The target is a protein from Prosthecochloris that contains a phosphatidylglycerol lysyltransferase C-terminal domain.

Target sequence, possibly a single domain of the protein: MTLSVQEPLPLSWARSGTCEPVYRSISLPLSRATWIPFANIPKNYTLSSVKKDLEDLFPEGFLVRGCSKQTAGFFKQKGGAVLRTGAEAVLCLQNGHFEKKSLRKLLHQAEKKGRIVEVPLNDENKRHLLALQRQARHSAKPQLANVFRTYPFDACRCFVLCSFADEWLAAVTITTREDALAHTELMLKRDNSPPGSMEFLLAGVFDVLRQEGFFEWSLGEVPFFHLGQRRNVPSRLEESIVVLIAELFRDVYDFRGLFYFKNKFYPQWRDVYLYSLQGISLLTLADMAVKTRYAALVGQKVFNVLKEPFFSDR

The site centers on a target strand running from V22 to S25, preceded by E20 and P21. Nearby lie a helix carrying D53, D56 and L57, the following F58 and P59, and a loop holding Y151, P152 and F153.

The starting design is a 68-residue minibinder: HRRKIIWEDDDGQLYLTDVTDEGDGRRVYIYRLLDPTGNMLNPEFAAQIDGPVSEPLTQERVAAAAAQ

This is the structural model for those sequences.
Amino acid sequence: MTLSVQEPLPLSWARSGTCEPVYRSISLPLSRATWIPFANIPKNYTLSSVKKDLEDLFPEGFLVRGCSKQTAGFFKQKGGAVLRTGAEAVLCLQNGHFEKKSLRKLLHQAEKKGRIVEVPLNDENKRHLLALQRQARHSAKPQLANVFRTYPFDACRCFVLCSFADEWLAAVTITTREDALAHTELMLKRDNSPPGSMEFLLAGVFDVLRQEGFFEWSLGEVPFFHLGQRRNVPSRLEESIVVLIAELFRDVYDFRGLFYFKNKFYPQWRDVYLYSLQGISLLTLADMAVKTRYAALVGQKVFNVLKEPFFSDR
Amino acid sequence: HRRKIIWEDDDGQLYLTDVTDEGDGRRVYIYRLLDPTGNMLNPEFAAQIDGPVSEPLTQERVAAAAAQ
Repeated sequence: MTLSVQEPLPLSWARSGTCEPVYRSISLPLSRATWIPFANIPKNYTLSSVKKDLEDLFPEGFLVRGCSKQTAGFFKQKGGAVLRTGAEAVLCLQNGHFEKKSLRKLLHQAEKKGRIVEVPLNDENKRHLLALQRQARHSAKPQLANVFRTYPFDACRCFVLCSFADEWLAAVTITTREDALAHTELMLKRDNSPPGSMEFLLAGVFDVLRQEGFFEWSLGEVPFFHLGQRRNVPSRLEESIVVLIAELFRDVYDFRGLFYFKNKFYPQWRDVYLYSLQGISLLTLADMAVKTRYAALVGQKVFNVLKEPFFSDR
Repeated sequence: HRRKIIWEDDDGQLYLTDVTDEGDGRRVYIYRLLDPTGNMLNPEFAAQIDGPVSEPLTQERVAAAAAQ
């Protein structure tokens, strides 16, 4: 029996066992709207009820990132605006996504280095996961804010690749977006983890989710993806400005590398939208750049280029 | 009909707003401070604001109520 969800929750929102919806909210000072990057929604709580909650609670405007085309269309029925922001990489759990010979060779090499286990997110394991996340920060990997669930990893499941010495080589956290739809929050690797560690971990998670009866698993959004490939399609001025900014600062956040990694698994790429009840303006985009820390990463990159001493990463 | 909002201010302080609609068009807001893990700080104390359902909730109102 195949389950189909026409209007899934936004990315990083989750169906949970709570008795009432819980909305995580951030005030946007320039546009004066409220952004809801995360929410925990009871399993039987409809998207219609969610929309009514947000309109009632935030009449001056609310903003939701990570919408599918269908969900963005649902929100827009009575007004507001949508903006294409990128695409998500979706794996169908009834298809083969790990069958290419070169990928399978990589997986066989990695499986000799440890085993995949789901761990409970108790206090000890939350601290362990936070320590892995700090390693990524110290290695100067860029980390956006408010686009993925981080500490305390609410509503997440955690899968790890453990070495023979019980060291965590890699970790993946996921949320249950809908009953049969999963979404990846964090992909973290230990410094100097063996080649193929993340690919092997993702293959293990894929098998678990398939056995549990999940229909689809999103590896998450690649921001700005498809915007450059579809520039000949008419777009709003704001979309054109977002694309221009992305091209000018392409080296600030490695979106190309993110695309190439996720594309290894031959996903279905689906457009992702930002919805705003009060409409989308340049003030809206500025608020989002600040609150996701994209503006800070741009500023840091410009500063480092102007004052960068010569370094070797050897 | 109950809904919960978690707000984060510029300093990273978390506020929980528990929103309950009463009969006859009244709405009750109960505000609590949270620690970084989402546990209530001083669960014995909460600020309550009553108002008509038509009155909008803003982050400024929540922060002001929590500061009292």

Its first strand pairs with the target strand through backbone hydrogen bonds. No binder here has been made or tested, and all structures and binding effects are predictions. Each step makes substitutions in the parent, the best design so far.

## Step 1: I6D/R27N

In the binder's first strand, I6 packs against target V22 and R24, and its backbone pairs with target Y23 and S25. R27, in the third strand, forms a salt bridge with target D56. Our calculations indicate that I6D/R27N strongly disfavors complex formation. No reliable pose emerges. Aspartate is a poor strand former and cannot replace nonpolar packing, but the loss of arginine may also contribute. The parent stays.

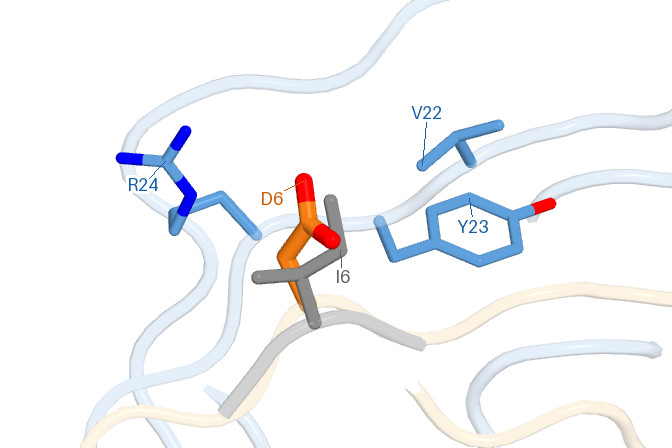
I6D beside target V22, Y23 and R24, with the old side chain gray, the new one orange and target residues blue, as in all close-ups. Only one of the repeated predictions is pictured each time, with dashes for its possible hydrogen bonds; the text goes by what most predictions agree on, which may be fewer bonds.

## Step 2: K4V/L14A

Binder K4, in the first strand, packs against target E20 and V22 and forms a salt bridge with E20. L14, in the second, grazes target R24. The K4V/L14A variant shows poorer predicted binding. V4 keeps the backbone pairing and V22 contact but loses E20, and A14 makes no lasting contact. Binder E8 also loses its salt bridge to target R24. The missing charge pairs may explain the decline, and neither substitution is kept.

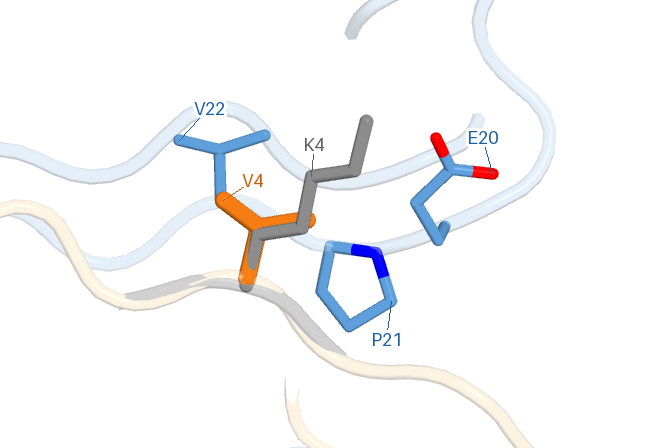
K4V with target E20, P21 and V22.

## Step 3: L41D/A67S

Binder L41 sits in a loop and A67 in the helix, neither in steady contact with the target. L41D/A67S renders the binder much more potent at binding in the model. The new residues also stay off the interface. Elsewhere, binder R3 gains packing with target Y23, and binder M40 with target V22. Target D56 loses its salt bridges to binder R3 and R27, but also its unfavorable proximity to binder D21. The benefit seems indirect, and the contacts do not show which substitution supplies it. This variant becomes the parent.

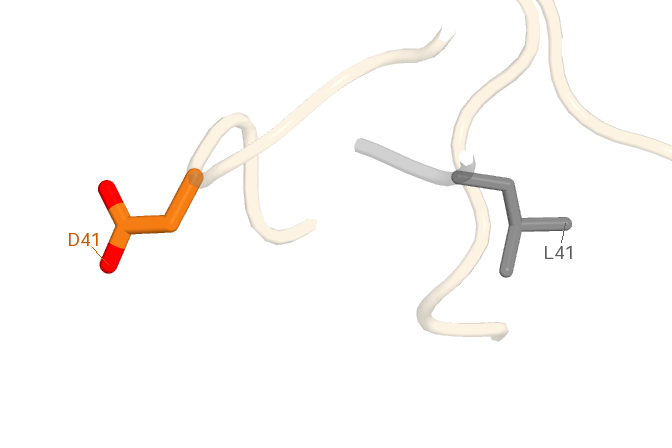
L41D, with the old binder overlaid on the new pose and no target residue near enough to draw.

## Step 4: E8S

Binder E8, in the first strand, forms a salt bridge with target R24. Given E8S, the variant is expected to fall far short of the parent in binding. It adopts a different pose, with the S8 backbone bonded to target Y23 and S25. Short, neutral serine cannot replace the charge pair, which probably helps align the strands. E8 stays.

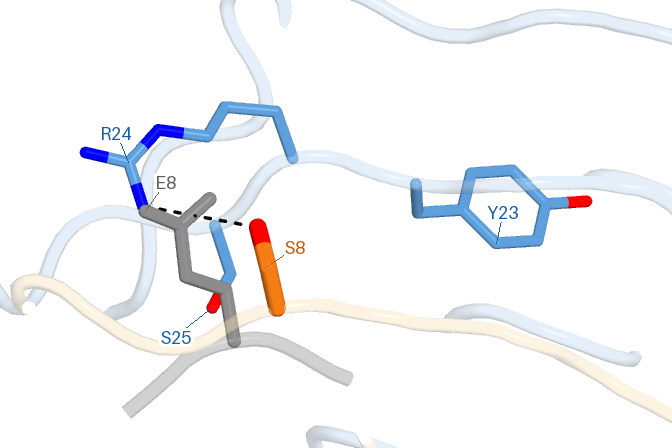
E8S with target Y23, R24 and S25, the old binder overlaid on the new pose.

## Step 5: T37D

Binder loop residue T37 rests against target Y151. Our calculations indicate that T37D strongly disfavors complex formation. D37 makes no steady contact and the pose shifts, separating binder H1 from target D53 and binder R3 from target P21 and Y23. A carboxylate likely prefers water to this aromatic neighbor. The substitution is dropped.

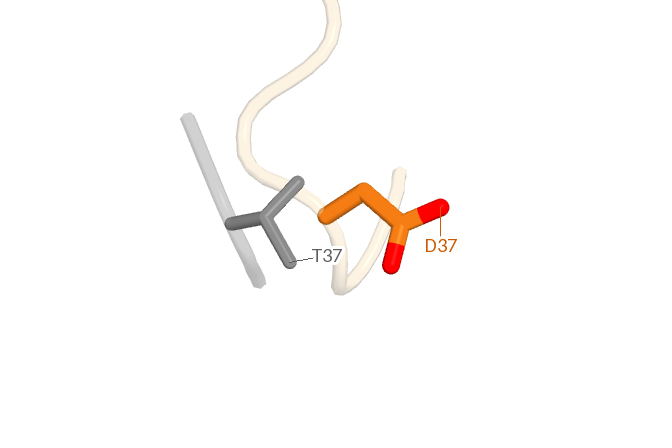
T37D, with the old binder overlaid on the new pose and no target residue within drawing range.

## Step 6: R2Y/I5E

In the binder's first strand, R2 brushes target E20 and P21, while I5 packs against target L57 and F58. The R2Y/I5E variant shows much poorer predicted binding. The model cannot place it with confidence. Forcing glutamate against a hydrophobic patch near target D53 is a plausible cause, though R2Y may share the blame. The parent is unchanged.

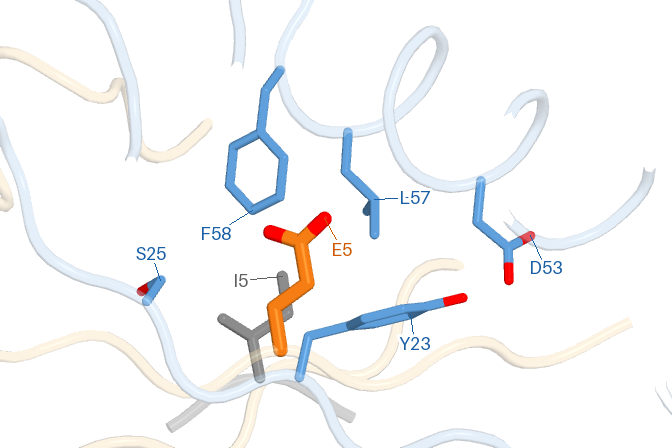
I5E with target Y23, S25, D53, L57 and F58, the variant overlaid on the earlier design's pose.

## Step 7: G25R

Binder G25, in the third strand, has no persistent target contact. G25R renders the binder neither more nor less potent in predicted binding. R25 finds no partner either, so the added bulk and charge apparently lie clear of the interface. The parent keeps glycine.

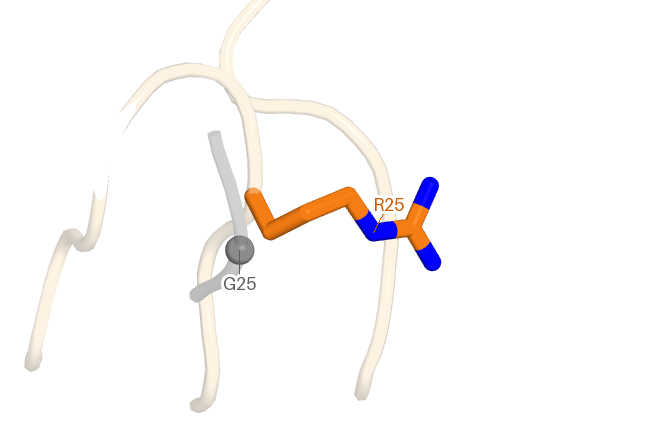
G25R, with no target residue close enough to show.

## Step 8: I6V/L57A

Binder I6 packs against target V22 and R24 and pairs with target Y23 and S25. The binder's own L57, in a loop, lightly touches target L57. Given I6V/L57A, the variant is expected to fall short of the parent in binding. V6 keeps V22 but loses R24 and now pairs with target P21 and Y23, suggesting that the strand slips by two residues. A57 only skims target L57 and P59. Isoleucine's extra carbon may help hold the alignment, but the two substitutions cannot be separated. Both are discarded.

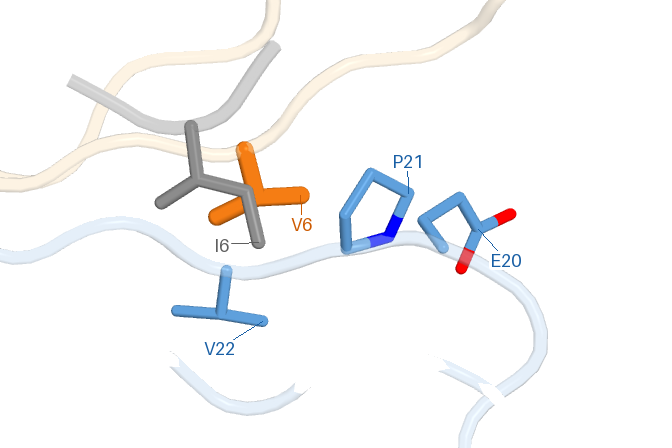
I6V with target E20, P21 and V22, the old binder overlaid on the new pose.

## Step 9: I5L

Binder I5 lies against target L57 and F58. Our calculations indicate that I5L disfavors complex formation. L5 reaches target Y23 and keeps F58 but gives up L57. Binder I6 and M40 gain target P152, while binder W7, T37 and M40 lose target F58, Y151 and V22, respectively. Leucine is similarly hydrophobic, so shape probably matters here, perhaps through the L57 contact. It is not adopted.

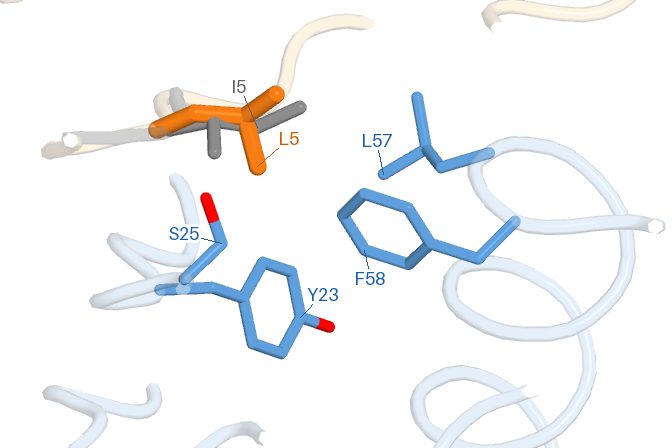
I5L with target Y23, S25, L57 and F58.

## Step 10: R26E

Binder R26, in the third strand, makes glancing contact with target D56 and L57. The R26E variant shows much poorer predicted binding. E26 has no stable contact, the pose shifts, and binder R3 and W7 lose packing. Reversing the charge likely brings repulsion from the target's acidic helix. R26 stays.

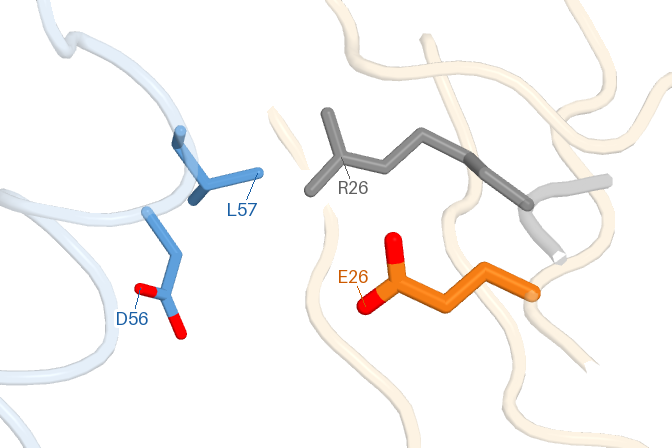
R26E with target D56 and L57.

## Step 11: G38L/P56I

Both binder positions lie in loops: G38 has no steady target contact, and P56 packs against target P59. G38L/P56I renders the binder far less potent in predicted binding. The pose changes, and neither new residue settles against the target. Glycine and proline both shape loops, so either replacement could distort the binder. Neither is carried forward.

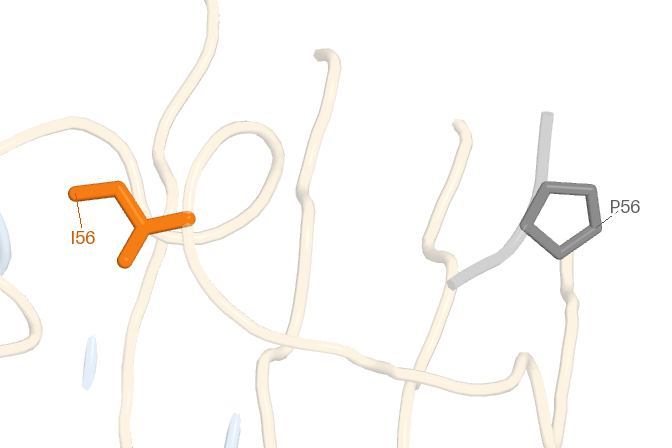
P56I, with the old binder overlaid on the new pose and no target residue near enough to draw.

## Step 12: K4V/E8Q

Binder K4 and E8 form salt bridges with target E20 and R24, respectively. Given K4V/E8Q, the variant is expected to bind far more weakly than the parent. V4 still touches E20 but loses its backbone pairing. Q8 packs against R24 and pairs with target Y23 and S25 in a shifted pose. As with E8S, losing the charge may let the strand slide, although K4V could contribute. The parent stands.

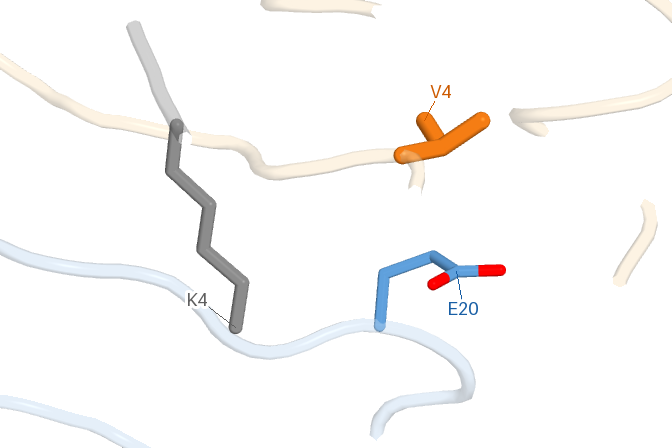
K4V with target E20, the old binder overlaid on the new pose.

## Step 13: I5Y

The parent's I5 packs against target L57 and F58. Our calculations indicate that I5Y favors complex formation. Y5 keeps both contacts and adds target Y23. Binder R3 regains its salt bridge with target D56, and binder I6 and L14 gain target P152 and Y151, respectively, while R3, W7 and T37 each lose a packing contact. The ring seems large enough to span a patch that isoleucine and leucine only partly cover. This variant becomes the parent.

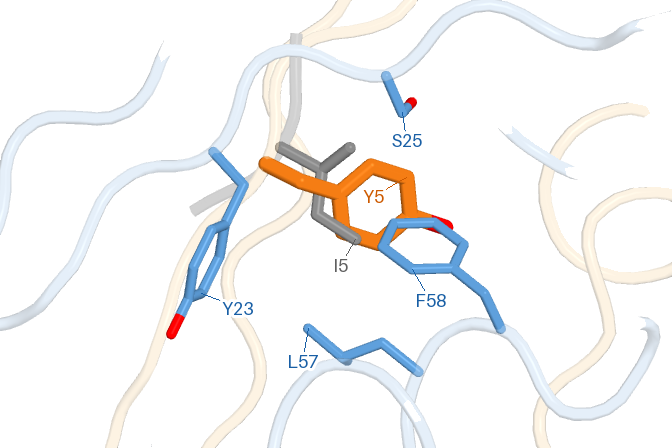
I5Y with target Y23, S25, L57 and F58.

## Step 14: G38A

Binder loop residue G38 now just grazes target Y151. The G38A variant shows poorer predicted binding. A38 makes no steady contact, and the new packing of binder I6 and L14 disappears. This loop may need glycine's flexibility or small size, which would also fit the G38L/P56I result. Glycine stays.

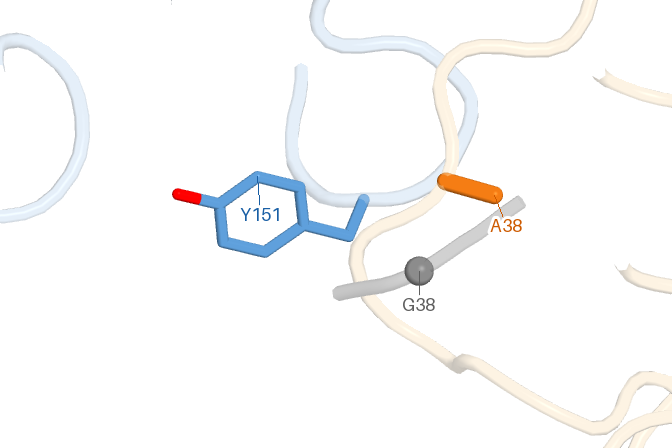
G38A with target Y151.

## What the target wants

The best design carries I5Y/L41D/A67S and is predicted to bind far better than the start, with a confidently modelled interface.

Final sequence: HRRKYIWEDDDGQLYLTDVTDEGDGRRVYIYRLLDPTGNMDNPEFAAQIDGPVSEPLTQERVAAAASQ

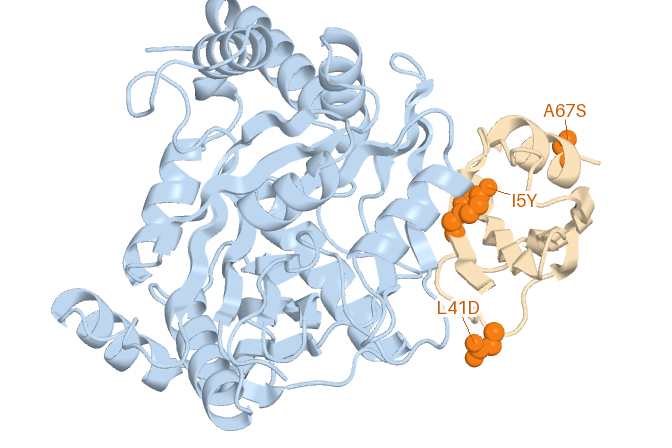
The final complex, with the target pale blue, the binder pale orange and side chains that differ from the start as orange spheres.

The predictions favor a binder strand whose K4 and I6 backbones pair with target P21, Y23 and S25. Position 5 does best with tyrosine, covering target Y23, L57 and F58. Isoleucine suits position 6, packing against target V22, R24, P152 and F153, although it changes only alongside other positions.

Complementary charges surround this core: binder K4 meets target E20, binder E8 meets target R24, and binder R3 and R26 face the acidic helix at target D53 and D56. Binder L14, P36 and M40 add nonpolar contacts with target Y151 and P152. Away from the interface, the models favor D41 and S67 as a pair, for unclear reasons.

The predictions argue against acids at binder positions 26 and 37, and probably at 5 and 6. They also disfavor leucine at 5, removing the charge at 8, and replacing glycine at 38.